The target was a bacterial DUF86 domain-containing protein with this sequence: MKDDRLYAVHVRESIEKIESYTREGKKTFLADSKTQDAVVRNLQILAESSKRLSDGLKARHAQIDWSSIAGFRNVAVHEYLGIDLGQIWDIVERDLPPLKKAIADILKQLGVT

The starting design was a 63-residue minibinder: PDYDNISLRMFLFLLTQFAKQGRDREAMILLSSPRLFRKHYGKMSPRDQREHDRIAREVRRKQ

Folding the sequences together gives this model.
């Protein structure tokens, strides 16, 4: 419970970094291995931080697929192991915006600006 | 790990990654869940169904 503020801030920070790294679009993302690695690393940090959010807090934001985020955490993801970067892009494009909205609501409820 | 509630996108991602990494035991956990199969298989595109079935054949052959 008292750690929810810390981990929600970490999730927000990871999302903001990914947004910054991907602002030039899918074509640029698929062409730049440094950007790809930075995005995957921040997805891993996001997933680990999300695991540590309390169950009560997650229950109040059930529109977010928390089980899928936990599933991502269980995969060792490396650029050189044949990762499907199109699938990574789809996660960034489709799953992060609803999570960002939920994290903003969570931070507001926890009294964090 | 509780995979029974993961989305279709995450199911395909994890299945693909476990198979590519040679993590056949983890791939089989996903492939052996009747709940995930009922939830997702009919919603897959024909391309995704073919890829799912290809991975299933390869992983099961190694049993």
């Amino acid at each position: 419970m008292k750690d929810d503020r810390l981990y929600a801030v970490h999730v927000r920070e990871s999302i903001e970094k990914i947004e910054s790294y991907t602002r030039e679009g899918k074509k640029t993302f698929l062409a730049d291995s440094k950007t790809q690695d930075a995005v995957v690393r921040n997805l891993q940090i996001l997933a680990e931080s999300s695991k540590r959010l309390s169950d009560g807090l997650k229950a109040r934001h059930a529109q977010i697929d928390w089980s899928s985020i936990a599933g991502f955490r269980n995969v060792a993801v490396h650029e050189y192991l044949g990762i499907d970067l199109g699938q990574i892009w789809d996660i960034v494009e489709r799953d992060l915006p609803p999570l960002k909205k939920a994290i903003a609501d969570i931070l507001k409820q926890l009294g964090v600006t | 790990p509780d995979y029974d509630n993961i989305s279709l996108r995450m199911f395909l991602f994890l299945l693909t990654q476990f198979a590519k990494q040679g993590r056949d035991r983890e791939a089989m956990i996903l492939l052996s869940s009747p709940r995930l199969f009922r939830k997702h298989y009919g919603k897959m595109s024909p391309r995704d169904q073919r890829e799912h079935d290809r991975i299933a054949r390869e992983v099961r052959r190694k049993q």

The site lay mostly on helices of the target. Its hydrophobic part included F72, V75, I83, I88 and I91, along with G71, which has no side chain. Polar residues such as S67, S68, N74 and Q87 accompanied them, as did the charged D65, D90, R94 and D95. The binder met this surface with its first helix and the loops on either side. Every gain, loss or tie described here was a computed estimate, not a measurement, and the structures were computed too. Each round tested one replacement in the binder against the baseline, meaning the best design up to that point.

In the first round, L14A ranked far worse than the starting design. L14, on the binder's first helix, had rested against target G71 and V75, and with alanine there the binder could not be placed reliably. A glycine in a helix leaves a shallow hollow for a partner to fill, and alanine was probably too short to fill it.

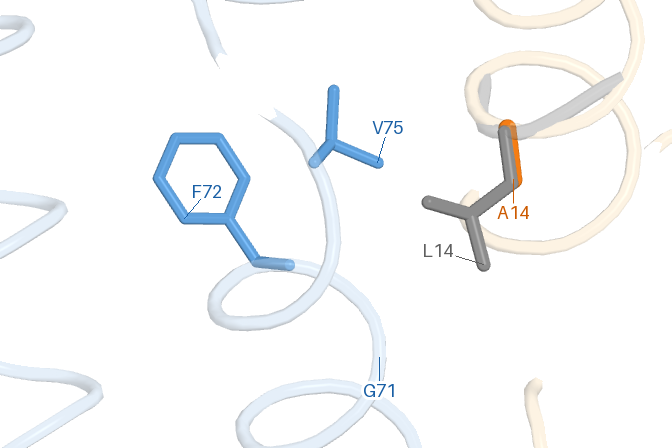
L14A is overlaid on the earlier design's pose, with the old side chain in gray, the new one in orange and target G71, F72 and V75 in blue. The close-ups each come from a single predicted structure, whose polar contacts are dashed; the discussion ignores those that don't recur across predictions.

F18L, one helical turn further along, also ranked far worse. The phenylalanine had lain against target V75, whereas the leucine variant had no dependable position on the target. Both residues are hydrophobic, which suggested that the size or flat face of the ring mattered.

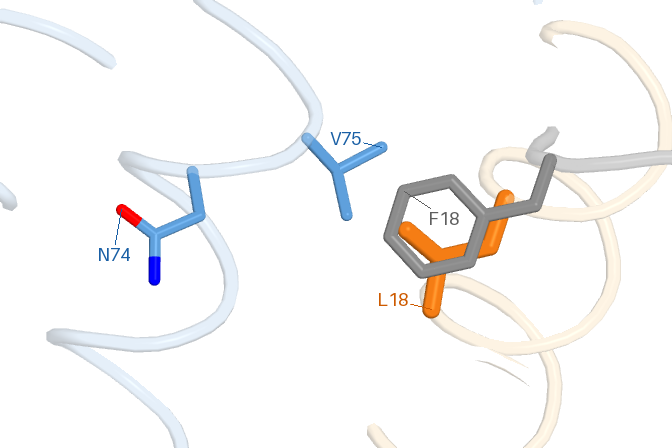
F18L is shown beside target N74 and V75.

Next came R9W, which ranked far worse as well. Near the start of the helix, binder R9 had touched target D90 and R94 and formed a salt bridge with D95, although it also brought its positive charge close to that of R94. Tryptophan removed the charge and added a broad, rigid ring. The resulting complex was too uncertain to separate the effect of bulk from that of the lost salt bridge.

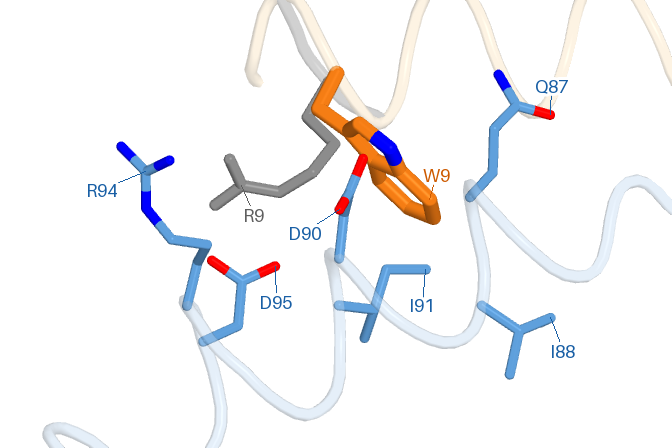
R9W is overlaid on the earlier design's pose, near target D90, I91, R94 and D95.

With F13Y, the design ranked far worse. Binder F13 had reached from the helix to target F72, Q87 and I88, and the variant yielded no trustworthy arrangement. Tyrosine adds only a hydroxyl, but in largely hydrophobic surroundings that group may have lacked either room or a hydrogen-bond partner.

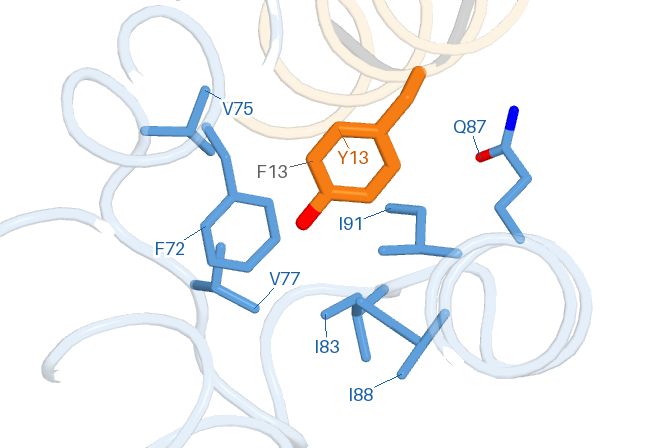
F13Y is superimposed on the earlier design's pose, among target F72, V75, I83, Q87, I88 and I91.

The replacement R23F, in the loop after the helix, ranked worse, so the starting design remained the baseline. R23 had donated a hydrogen bond to the backbone of target N74, which a phenylalanine side chain cannot do. That loss may have been the cost, though the variant's placement was too doubtful to show what the ring did instead.

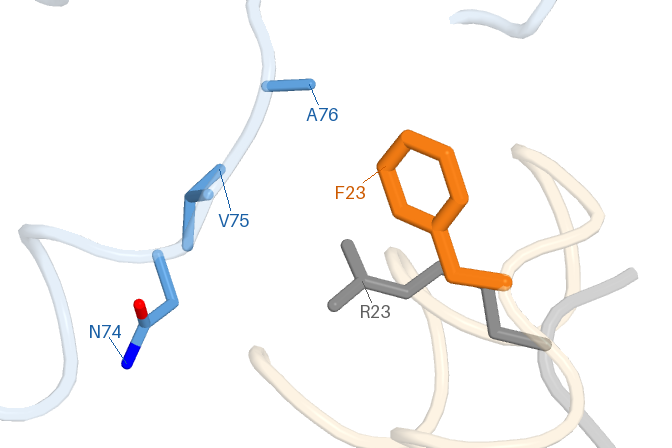
R23F appears with target N74, V75 and A76.

Q17N ranked better and became the baseline. On the binder's helix, glutamine had touched target V75 and I83. Asparagine, which carries the same amide on a chain one carbon shorter, kept the V75 contact and formed a hydrogen bond with Q87. Elsewhere, binder F13 picked up target I83 and binder Y3 reached G71, while binder S7, R9 and M10 lost contacts with D65, D90 and F72, respectively. The shorter side chain seemed to let the binder settle differently, so the new hydrogen bond need not have been the whole explanation.

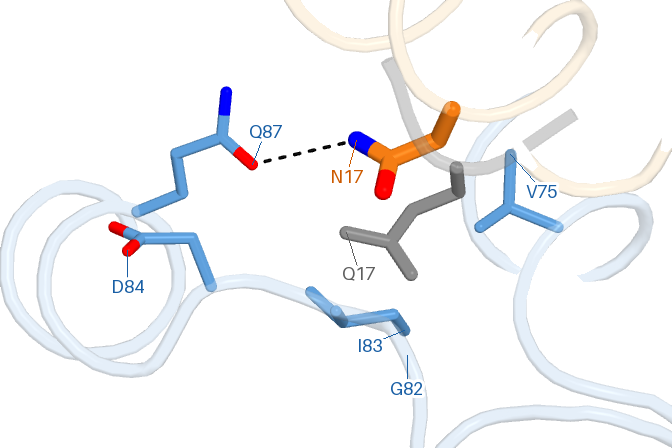
Q17N is drawn with target V75, I83 and Q87.

Added to that design, D2P ranked better and was carried forward. In the binder's opening loop, D2 had made a backbone hydrogen bond with target S67, which proline only grazed. Its neighbour Y3 now made a backbone hydrogen bond to S67 and lay against S67 and S68, leaving G71. Binder M10 lost touch with target S68, and binder F13 with V75. Proline restricts the backbone, and it may have held the loop in a shape that presented Y3 to the serines.

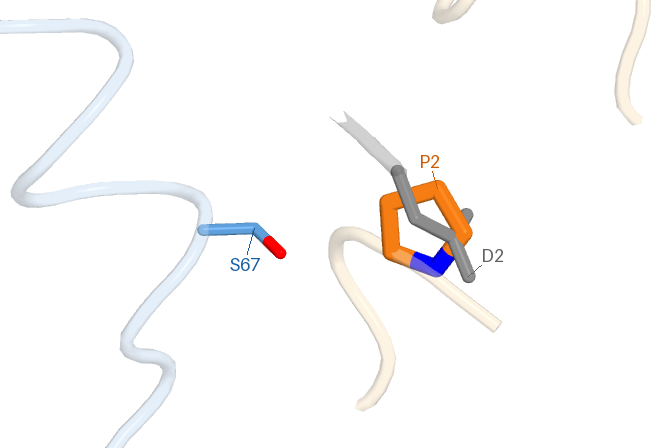
D2P is shown next to target S67.

On the D2P/Q17N baseline, L14Y ranked far worse. Leucine had been sitting over target G71, and the tyrosine variant could not be positioned with any certainty. Taken with the alanine result, this pointed to a space of limited size, which alanine underfilled and a long aromatic side chain with a polar tip overran.

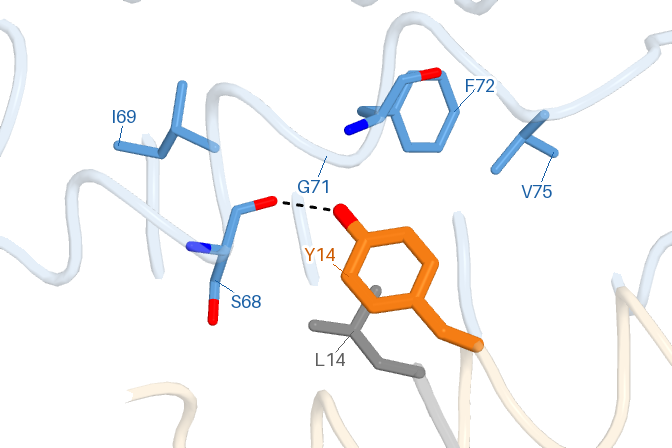
L14Y appears among target S68, G71, F72 and V75.

N17S ranked far worse too. In this baseline, binder N17 touched target V75, and its hydrogen bond to Q87 was no longer evident. The serine variant gave no reliable complex. Since serine is smaller still and remains polar, the earlier gain was unlikely to have come from shortening alone.

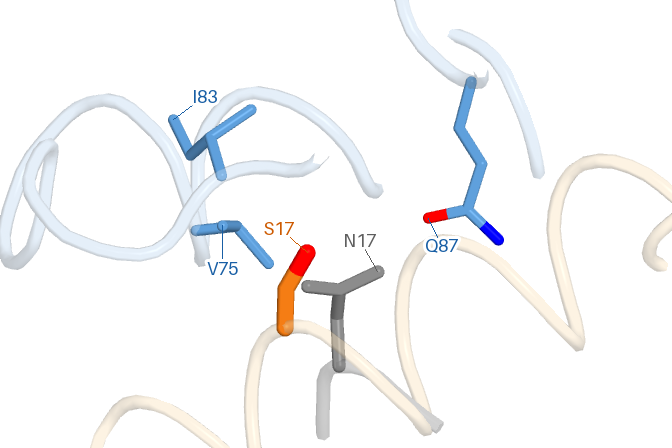
N17S is drawn beside target V75, I83 and Q87.

At the same position, N17M likewise ranked far worse. Methionine might seem a natural partner for target V75, which asparagine had contacted, yet the binder's placement became uncertain. Across the residues tried here, a compact amide appeared to fit best, with glutamine and methionine perhaps too long and serine too small.

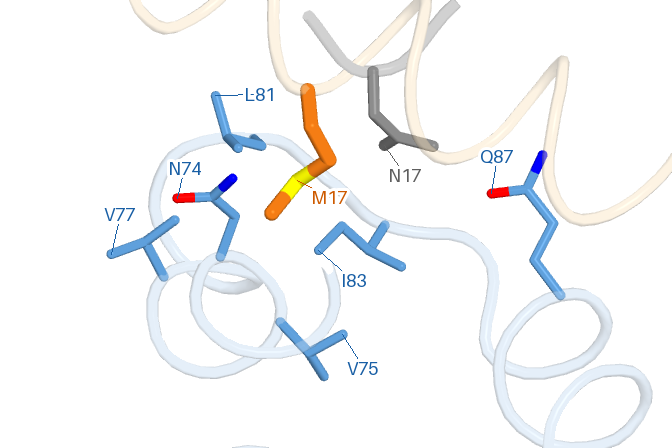
N17M is shown with target V75, L81, I83 and Q87.

The K20N round produced a design that ranked far worse. From the binder's helix, K20 had hydrogen-bonded to the backbone of G82 in a target loop, whereas asparagine found no lasting contact. Binder I6 also lost its backbone hydrogen bond to target D65. New contacts from binder M10 to S68 and from binder R23 to the N74 backbone did not compensate. Lysine's length was probably needed to span the gap to G82.

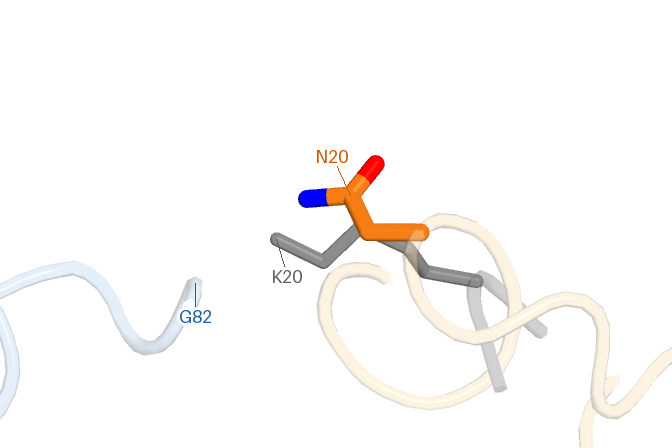
K20N is pictured with target G82.

Y3K, in the opening loop, ranked far worse and left the baseline at D2P/Q17N. Tyrosine had lain along target S67 and S68 while making a backbone hydrogen bond to S67. Lysine could in principle make the same backbone bond, but the variant had no well-defined position, suggesting that the ring helped seat this stretch of the binder.

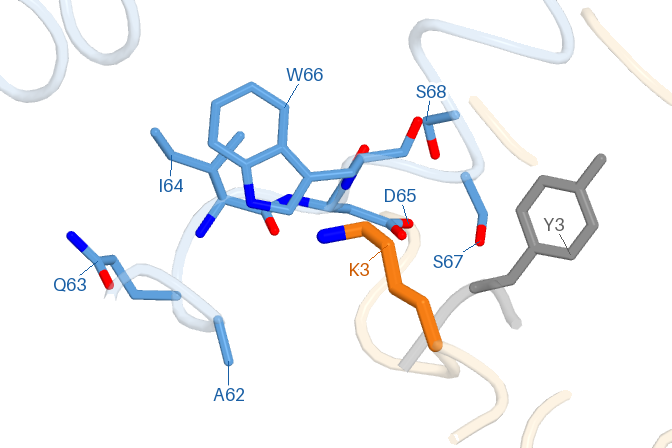
Y3K is overlaid on the earlier design's pose, near target D65, W66, S67 and S68.

R23F was then tried on this baseline, where it ranked better and was kept. By now binder R23 was hydrogen-bonding to target H78 instead of the N74 backbone, and the phenylalanine settled against both N74 and H78. Binder Q21 gained a hydrogen bond to H78, binder N5 a backbone hydrogen bond to D65, and binder L14 a contact with S68. The same replacement had ranked worse in the starting design, so its effect depended on D2P/Q17N. One or both may have shifted the binder enough to bring the ring against the histidine.

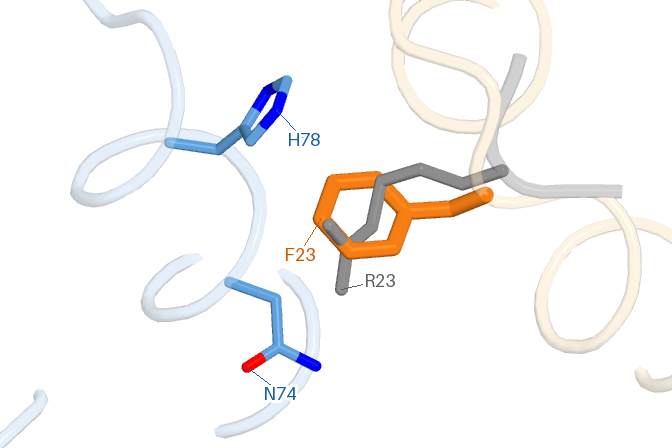
R23F is shown alongside target N74 and H78.

R9P ranked better and joined the baseline. Proline gave up arginine's salt bridge with target D95 but removed the positive charge beside R94, and it nestled against D90, I91 and R94. Binder S7 now hydrogen-bonded to D95, binder D4 gained a backbone hydrogen bond to D65, and binder I6 met S68. In exchange, binder Q21 lost its hydrogen bonds to target H78 and the E79 backbone, and binder F23 left N74. Proline is often comfortable at the start of a helix. Because tryptophan had also removed the charge and ranked far worse, compact shape or backbone restraint was a likelier explanation than charge relief alone.

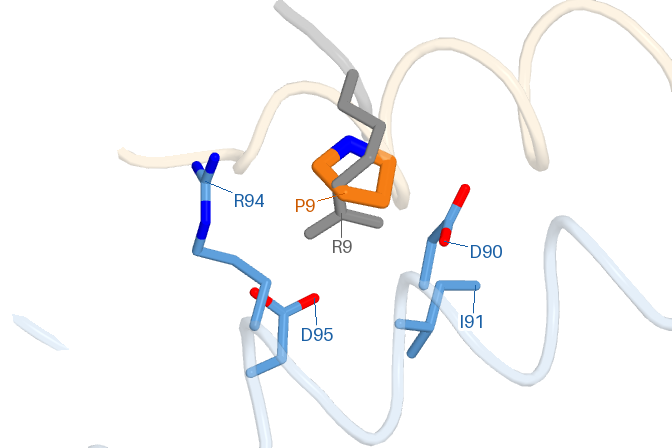
R9P is drawn among target D90, I91, R94 and D95.

D4E ranked about level with the baseline and was not retained. Aspartate and glutamate at this binder loop position both made a backbone hydrogen bond to target D65. Lengthening the side chain while keeping its charge presumably mattered little to a contact made through the main chain.

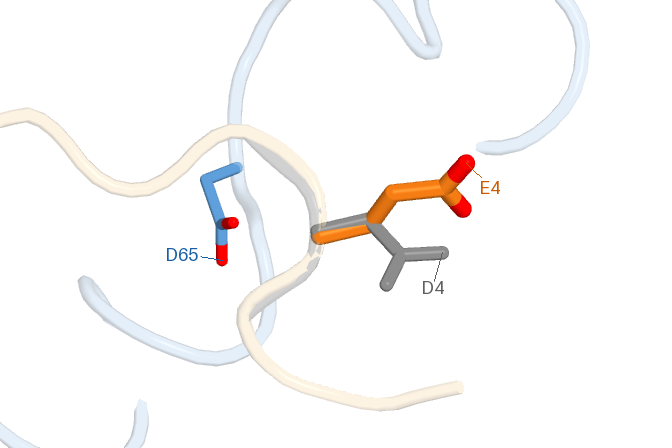
D4E appears beside target D65.

I6A left the ranking essentially unchanged, and the baseline kept isoleucine. Alanine preserved the loop's backbone hydrogen bond to target D65 but lost the contact with S68, while binder Y3 gained a backbone hydrogen bond to S67. Either the isoleucine side chain contributed little or the added bond offset its loss.

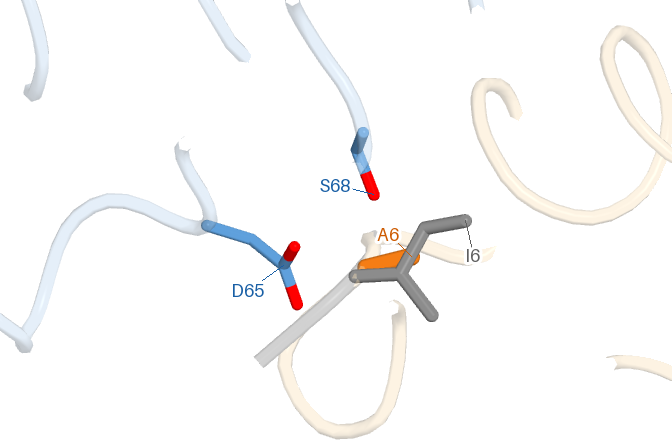
I6A is shown with target D65 and S68.

The best design overall was D2P/R9P/Q17N/R23F, which ranked far better than the start and had a confidently predicted interface. Its sequence was: PPYDNISLPMFLFLLTNFAKQGFDREAMILLSSPRLFRKHYGKMSPRDQREHDRIAREVRRKQ

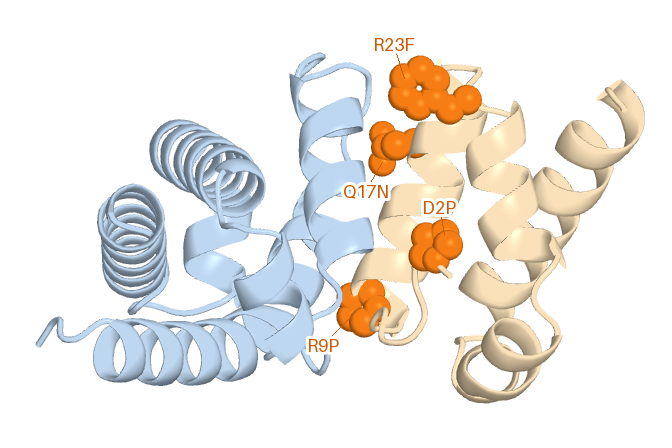
The whole final complex shows the target in pale blue and the binder in pale orange, with orange spheres for the side chains changed by D2P/R9P/Q17N/R23F.

For this target, the predictions favored a binder helix with closely fitted hydrophobic side chains. F13 lay among target F72, V75, I83, Q87, I88 and I91, L14 covered S68 and G71, and F18 covered G71 and V75. Binder M10 also met S68, F72 and I91, although it was never varied. Around this core, the preferred binder residues were a compact proline at 9, a short amide at 17 and a lysine at 20, though the lysine's bond to G82 was not evident in the final complex.

In the binder's loops, the predictions favored proline at 2 and tyrosine at 3, with the ring against target S67 and S68. Positions 4 to 6 held target D65 through backbone hydrogen bonds, and the replacements at 4 and 6 were tolerated. Phenylalanine at 23, which ended up against target V75, was favored only once D2P/Q17N was present. The changes to avoid, by these estimates, were shrinking or enlarging L14, adding a hydroxyl to F13, removing the ring at 3 or 18, shortening K20, putting serine or methionine at 17, and placing a bulky ring at 9.